Interviewer: The target is a DUF1918 domain-containing protein from Streptomyces: MSVNLVVLGKEGQTSEHEGEVVHFVDGKEGQFSYSIDAGALLVWKADPAAATRVEVAYAPHAWIKVSGTRKDS

The starting antibody Fv, numbered sequentially along each chain, is: VH: EVQLVESGGGLVQPGGSLRLSCAASGFTSSDYWMHWVRQAPGKGLEWVAYINENMDVTSYADSVKGRFTISADTSKNTAYLQMNSLRAEDTAVYYCARNEYDEDEPGLRPYWGQGTLVTVSS VL: DIQMTQSPSSLSASVGDRVTITCRASQSIYDDLAWYQQKPGKAPKLLIYSADTLESGVPSRFSGSRSGTDFTLTISSLQPEDFATYYCQQLRITPFTFGQGTKVEIK

In silico complex, binder last:
Amino acid sequence: MSVNLVVLGKEGQTSEHEGEVVHFVDGKEGQFSYSIDAGALLVWKADPAAATRVEVAYAPHAWIKVSGTRKDS
Amino acid sequence: EVQLVESGGGLVQPGGSLRLSCAASGFTSSDYWMHWVRQAPGKGLEWVAYINENMDVTSYADSVKGRFTISADTSKNTAYLQMNSLRAEDTAVYYCARNEYDEDEPGLRPYWGQGTLVTVSS
Amino acid sequence: DIQMTQSPSSLSASVGDRVTITCRASQSIYDDLAWYQQKPGKAPKLLIYSADTLESGVPSRFSGSRSGTDFTLTISSLQPEDFATYYCQQLRITPFTFGQGTKVEIK
């Protein structure tokens, strides 16, 4: 399972897709999933040794596109 | 076994164009990303371009943006790099790379081709 | 962009020496780092992925470790075939940048 997203890039830098591609790859740190809450993008991490928690959140206008594993509610 | 084979390199004049191909074989995963990486003579490695498995997300190094286009044809298991408005500083060996989710160990495992030489010179 | 600061840029060592090469990421990349070995005229060869996972067929004298944003490649006992240039690459955020390389030479 993984999450791939396009976020706004650095000021003054332009890509063809208007942002940076960020990978959240399942691995030793755990498994990733995403949810969208009131336009904010939440990336969740399920750590083998700990409870699932929000690893990072993106404000509604800070992210452009997301794909991958959606968190079940 | 898995294999990536680059082709399409050659000698071209400044301002010219080339299309590189990267044929993949033996891969079974649907979770992967394709990249192009280049190395100028006597220099280090430079990432050039990225395309995801669904062909709907691309990204480019600033040095090639607007001049290079990455694409793929999943029916042929082939990725492409269209290089336009070539400059002398684009002279390099171009490697195709593929990152797959490792089924046995956590993380992404990169695979590389053998490279194809592009020389941009008068 | 994430900058990968690799050090040293070159080193001279003898067969049997313990060699340590470091890469520092300018921001968190988790374990999304690969180490490559490259000999002249050849494609880069994967040694380590995910910071510390040894690629199949790579000798056990090679190891990788992470402390925060500092990553280390260690060769526990240098062999004649290990004289090459080594690169790190982050695979977290595009552009997927490389370190500048470390040339390991015979003393």

Designer: All structures and binding outcomes here are computed, not measured.

Interviewer: Light D52, in CDR-L2, forms a salt bridge with target K28. Is D52R something I'd regret ordering?

Designer: Probably; predicted binding gets worse. The arginine only grazes K28, and light T53 loses its hydrogen bond to that lysine. Replacing an attractive charge with a repulsive one is the likely cost.

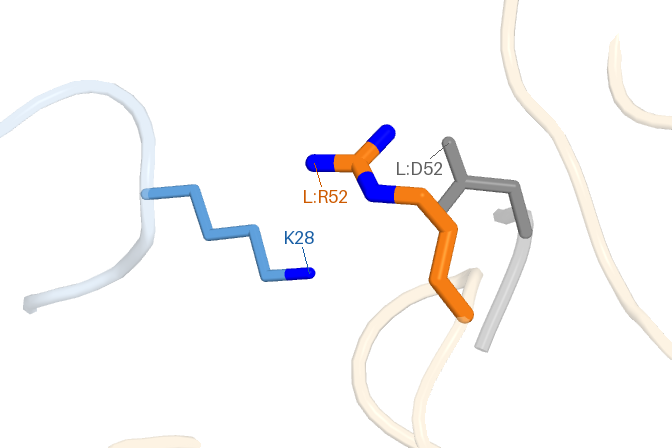
Light D52R beside target K28, with the old side chain gray, the new one orange and target residues blue. Dashes in these pictures mark polar contacts in a single prediction; the description keeps to bonds found in a majority of the models.

Interviewer: Light D32, in CDR-L1, just brushes target H23. Does D32Y show enhanced affinity over the parent sequence?

Designer: Yes, enhanced in the prediction, so it carries forward. The tyrosine lies against target H23, F24 and V25 and hydrogen-bonds to the V25 backbone. It seems to cover a largely nonpolar stretch that the short aspartate leaves unused.

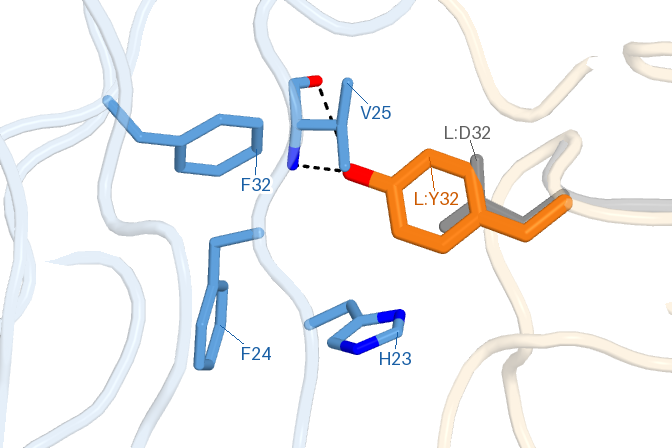
Light D32Y with target H23, F24, V25 and F32.

Interviewer: Next, light Y32F alters that tyrosine, alongside light T53Q at a CDR-L2 residue skimming target K28. Tell me what they do to affinity.

Designer: They lower predicted affinity sharply. The phenylalanine keeps target F24 and V25 but loses H23 and the hydrogen bond, while the glutamine finds no lasting contact. The missing hydroxyl is a plausible cause, though either mutation could contribute.

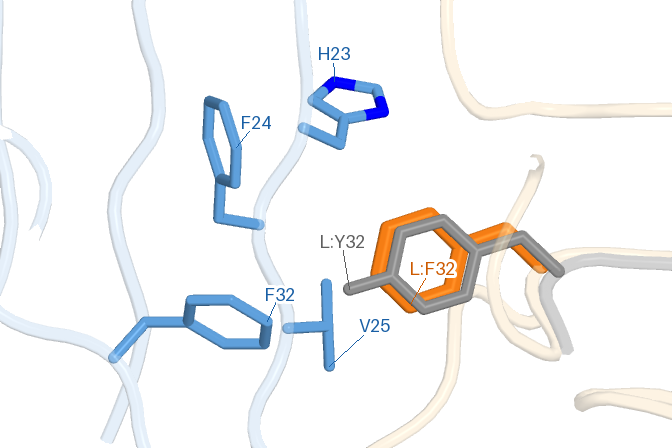
Light Y32F with target H23, F24, V25 and F32.

Interviewer: Heavy L108, in CDR-H3, rests on target V25. Light T94, in CDR-L3, hydrogen-bonds to the target V21 backbone through both backbone and side chain. Is the binder worse after heavy L108F and light T94V?

Designer: Yes, it is predicted to bind far worse. The phenylalanine keeps V25 and reaches target M1. Valine keeps the backbone pairing but has no hydroxyl for the side-chain bond. That loss may matter, as may the bulkier ring.

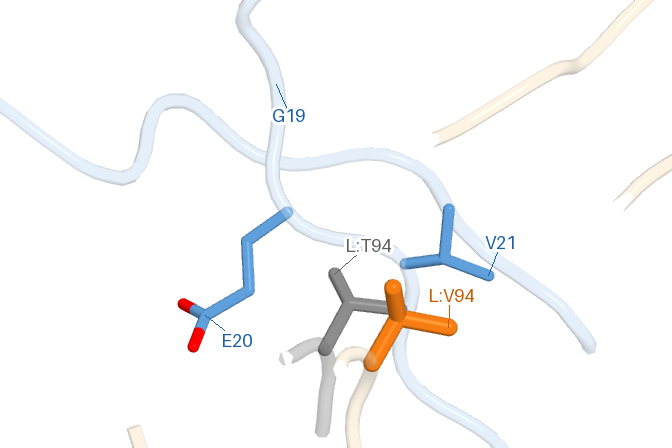
Light T94V with target G19, E20 and V21.

Interviewer: Heavy D56, in CDR-H2, makes a salt bridge with target K65, and light D31 makes one with target K28. Would I regret ordering heavy D56N with light D31T?

Designer: Not really; predicted binding is about unchanged, and the parent sequence stays. Both bridges go, but the asparagine hydrogen-bonds to target H17, its backbone bonds to K65, and heavy M55 settles against target N4 and V66. The gains may offset the losses.

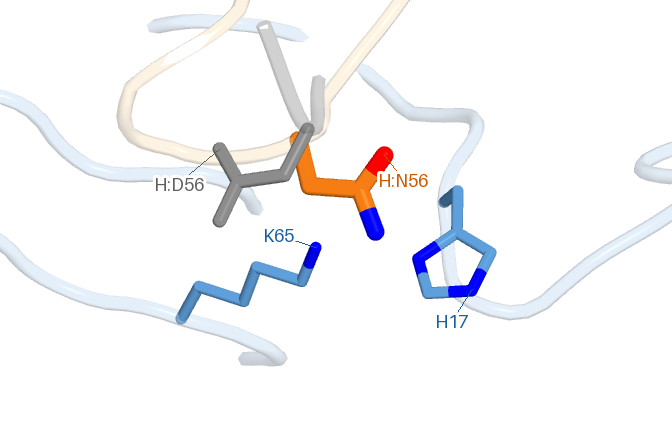
Heavy D56N with target H17 and K65.

Interviewer: Light Y30, in CDR-L1, contacts target F24, E29 and F32 and hydrogen-bonds to E55. Light T53 skims target K28. Do light Y30F and T53P together enhance affinity?

Designer: No, computed affinity is diminished. The phenylalanine retains target F24 and E29 but loses F32 and the E55 bond, and the proline makes no stable contact. The hydroxyl may help seat the ring, but proline could also disturb its own loop.

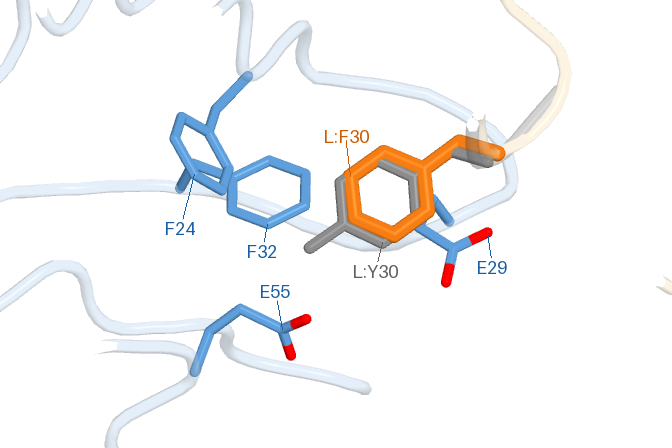
Light Y30F with target F24, E29, F32 and E55.

Interviewer: Now light Y30V, at that same tyrosine, comes with heavy T58A, where the threonine hydrogen-bonds to target H17. What happens to affinity?

Designer: The prediction drops steeply. Valine reaches only target E29, and alanine hardly meets H17. Losing aromatic packing along with hydrogen bonding probably explains it, though the blame can't be divided between the mutations.

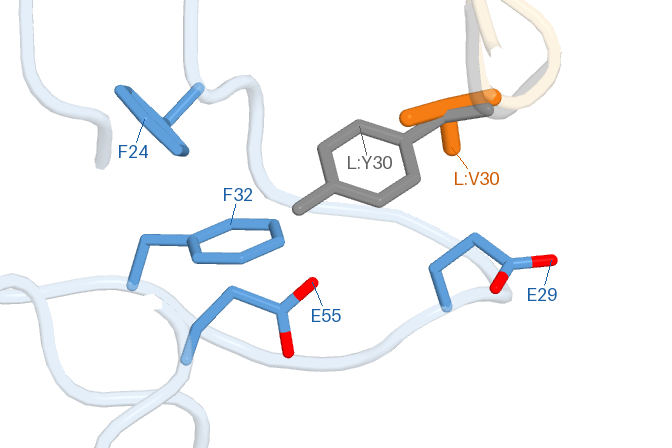
Light Y30V with target F24, E29, F32 and E55.

Interviewer: Heavy D56 still pairs with target K65, and heavy Y101, in CDR-H3, lightly touches target S2 and V25. Is the binder worse after heavy D56P and Y101F?

Designer: No, it is predicted to bind better, and both join the parent sequence. The proline leans on target H17 and bonds to K65 through its backbone, heavy M55 meets target K65 and V66, and the phenylalanine stays peripheral. Asparagine at heavy 56 makes similar contacts, so proline's rigidity may be the advantage, but neither mutation is tested alone.

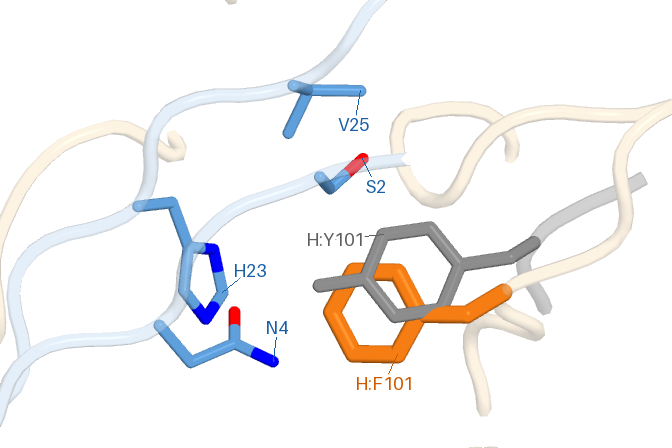
Heavy Y101F with target S2, N4, H23 and V25.

Interviewer: Heavy S59, in CDR-H2, hydrogen-bonds to the backbone of target G19. Is S59H an order I'd regret?

Designer: Not really; modelled binding is about the same, so serine stays. Histidine trades the hydrogen bond for packing against target G19 and E20, apparently an even exchange.

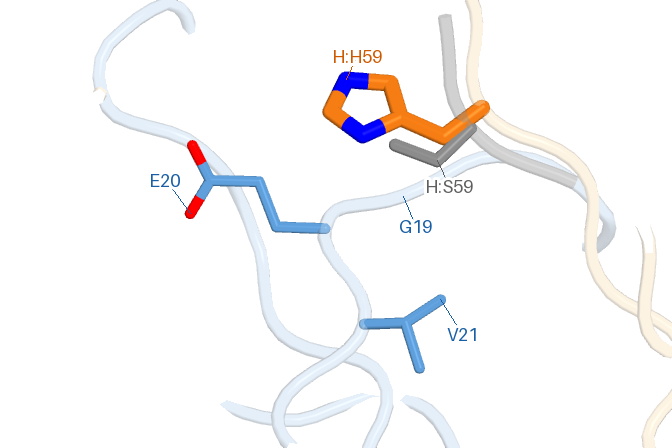
Heavy S59H with target G19, E20 and V21.

Interviewer: Back to light Y30, which sits against target F24, E29 and F32 and bonds to E55. Does Y30R enhance affinity?

Designer: No, predicted affinity is greatly diminished. Arginine keeps target F24 and forms a salt bridge with E55, but loses E29 and F32 and approaches the positive K45. Taken with the phenylalanine and valine designs, this suggests the site needs both a ring and a hydroxyl.

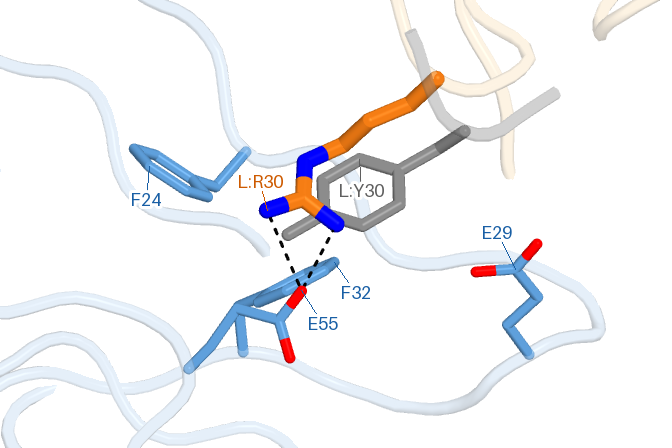
Light Y30R with target F24, E29, F32 and E55.

Interviewer: Light D31 now lies near the like-charged target E29. Tell me what D31E does to affinity.

Designer: It leaves predicted affinity about unchanged and isn't kept. The longer side chain reaches target K28 and bonds to its backbone, but light S50 and T53 lose their bonds to K28, and the E29 repulsion remains. These effects may cancel.

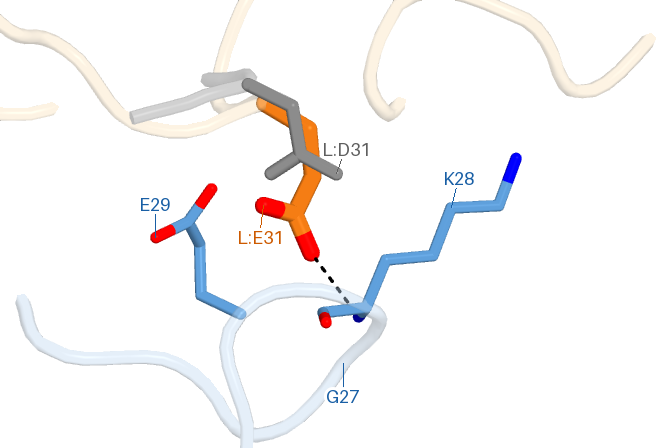
Light D31E with target G27, K28 and E29.

Interviewer: Heavy Y50, in CDR-H2, touches target V21 and hydrogen-bonds to H23, while light T94 grips the V21 backbone. Is the binder worse after heavy Y50T and light T94W?

Designer: Yes, it is predicted to bind worse. The new threonine has no lasting target contact. Tryptophan keeps the backbone pairing and bonds to target H23, but gives up the side-chain bond to V21. It may only partly replace what the pair removes.

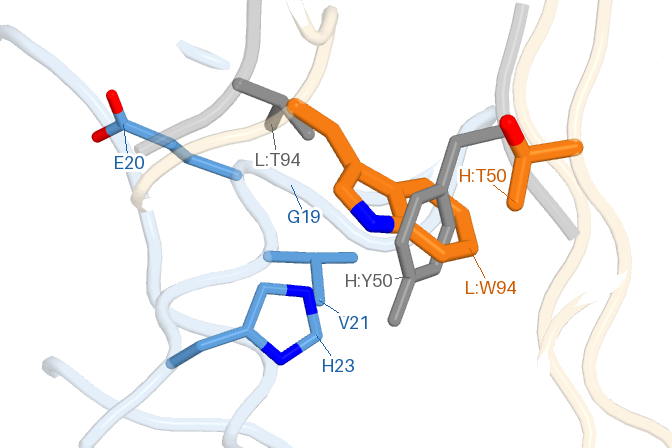
Light T94W and heavy Y50T with target G19, E20, V21 and H23.

Interviewer: Light Y32 and T94 bond to the target backbone at V25 and V21, respectively. Would I regret light Y32F with T94K?

Designer: Probably; predicted binding is far worse. The complex can't be placed reliably, so there are no contacts to interpret. Both mutations remove a hydroxyl, which fits the earlier designs without isolating either.

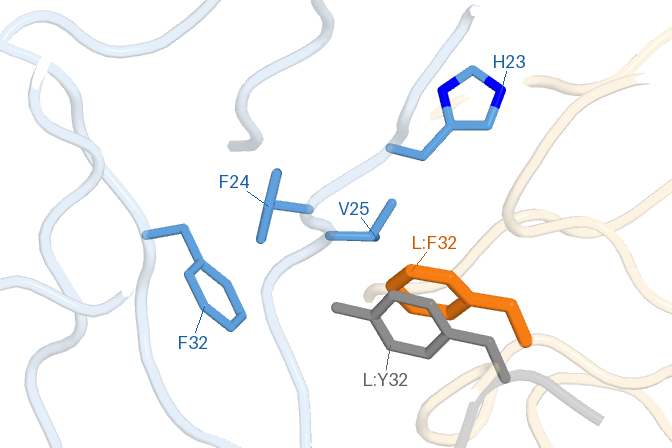
Light Y32F with target H23, F24, V25 and F32.

Interviewer: Heavy G107, in CDR-H3, grazes target V25, and light R92, in CDR-L3, hydrogen-bonds to the target H23 backbone. Do heavy G107E and light R92H enhance affinity?

Designer: Yes, computed affinity is enhanced, and both carry forward. Histidine preserves the H23 bonds and adds packing on target F24, while glutamate only brushes target M1, S2 and V25. The ring contact is a plausible reason, though the credit could belong to either mutation.

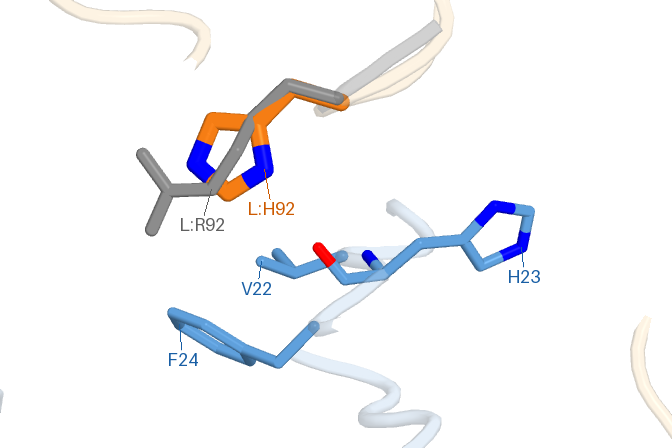
Light R92H with target V22, H23 and F24.

Interviewer: Heavy E103, in CDR-H3, has no consistent target contact. What does E103D do to affinity?

Designer: It leaves the prediction about level, so the parent sequence stands. Aspartate also stays clear of the target, and shortening a side chain there probably matters little.

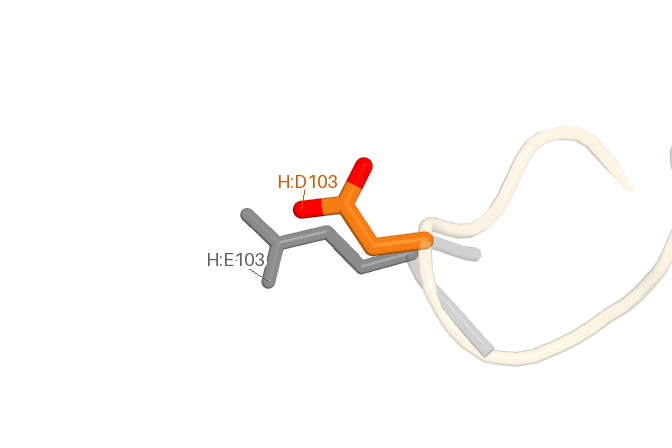
Heavy E103D, with no target residue near enough to draw.

Interviewer: Which design comes out best overall?

Designer: The one combining light D32Y and R92H with heavy D56P, Y101F and G107E. It is predicted to bind far better than the start, with a confidently modelled interface: VH: EVQLVESGGGLVQPGGSLRLSCAASGFTSSDYWMHWVRQAPGKGLEWVAYINENMPVTSYADSVKGRFTISADTSKNTAYLQMNSLRAEDTAVYYCARNEFDEDEPELRPYWGQGTLVTVSS VL: DIQMTQSPSSLSASVGDRVTITCRASQSIYDYLAWYQQKPGKAPKLLIYSADTLESGVPSRFSGSRSGTDFTLTISSLQPEDFATYYCQQLHITPFTFGQGTKVEIK

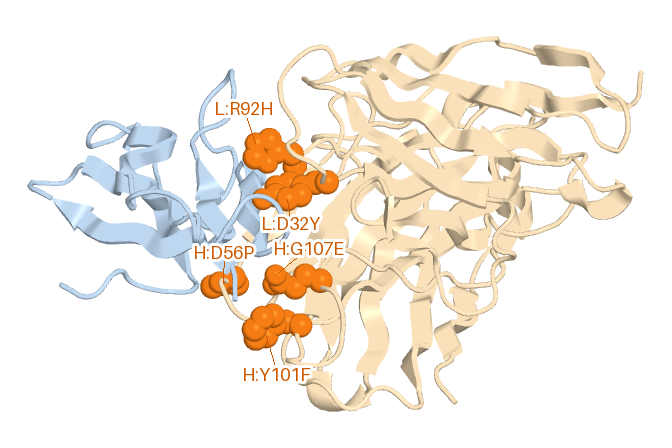
The whole complex, target pale blue and binder pale orange, with side chains that differ from the start as orange spheres.

Interviewer: What does this target want from a binder?

Designer: The predictions favor holding the target strand from V21 to V25 by its backbone, using histidine at light 92, threonine at light 94 and tyrosine at light 32. They favor tyrosine at light 30, against target F24, F32 and E55, and an acid at light 52, facing target K28.

In the heavy chain, the best design places Y50 against target V21 and H23, L108 on V25, and M55 through T58 across V6, H17 and K65. A salt bridge to target K65 looks dispensable, and heavy 59, heavy 103 and light 31 tolerate the mutations tried.

The predictions argue against arginine at light 30 or 52. They also disfavor removing the hydroxyls at light 30, 32 and 94, although the phenylalanine swaps and every change at light 94 come paired with another mutation.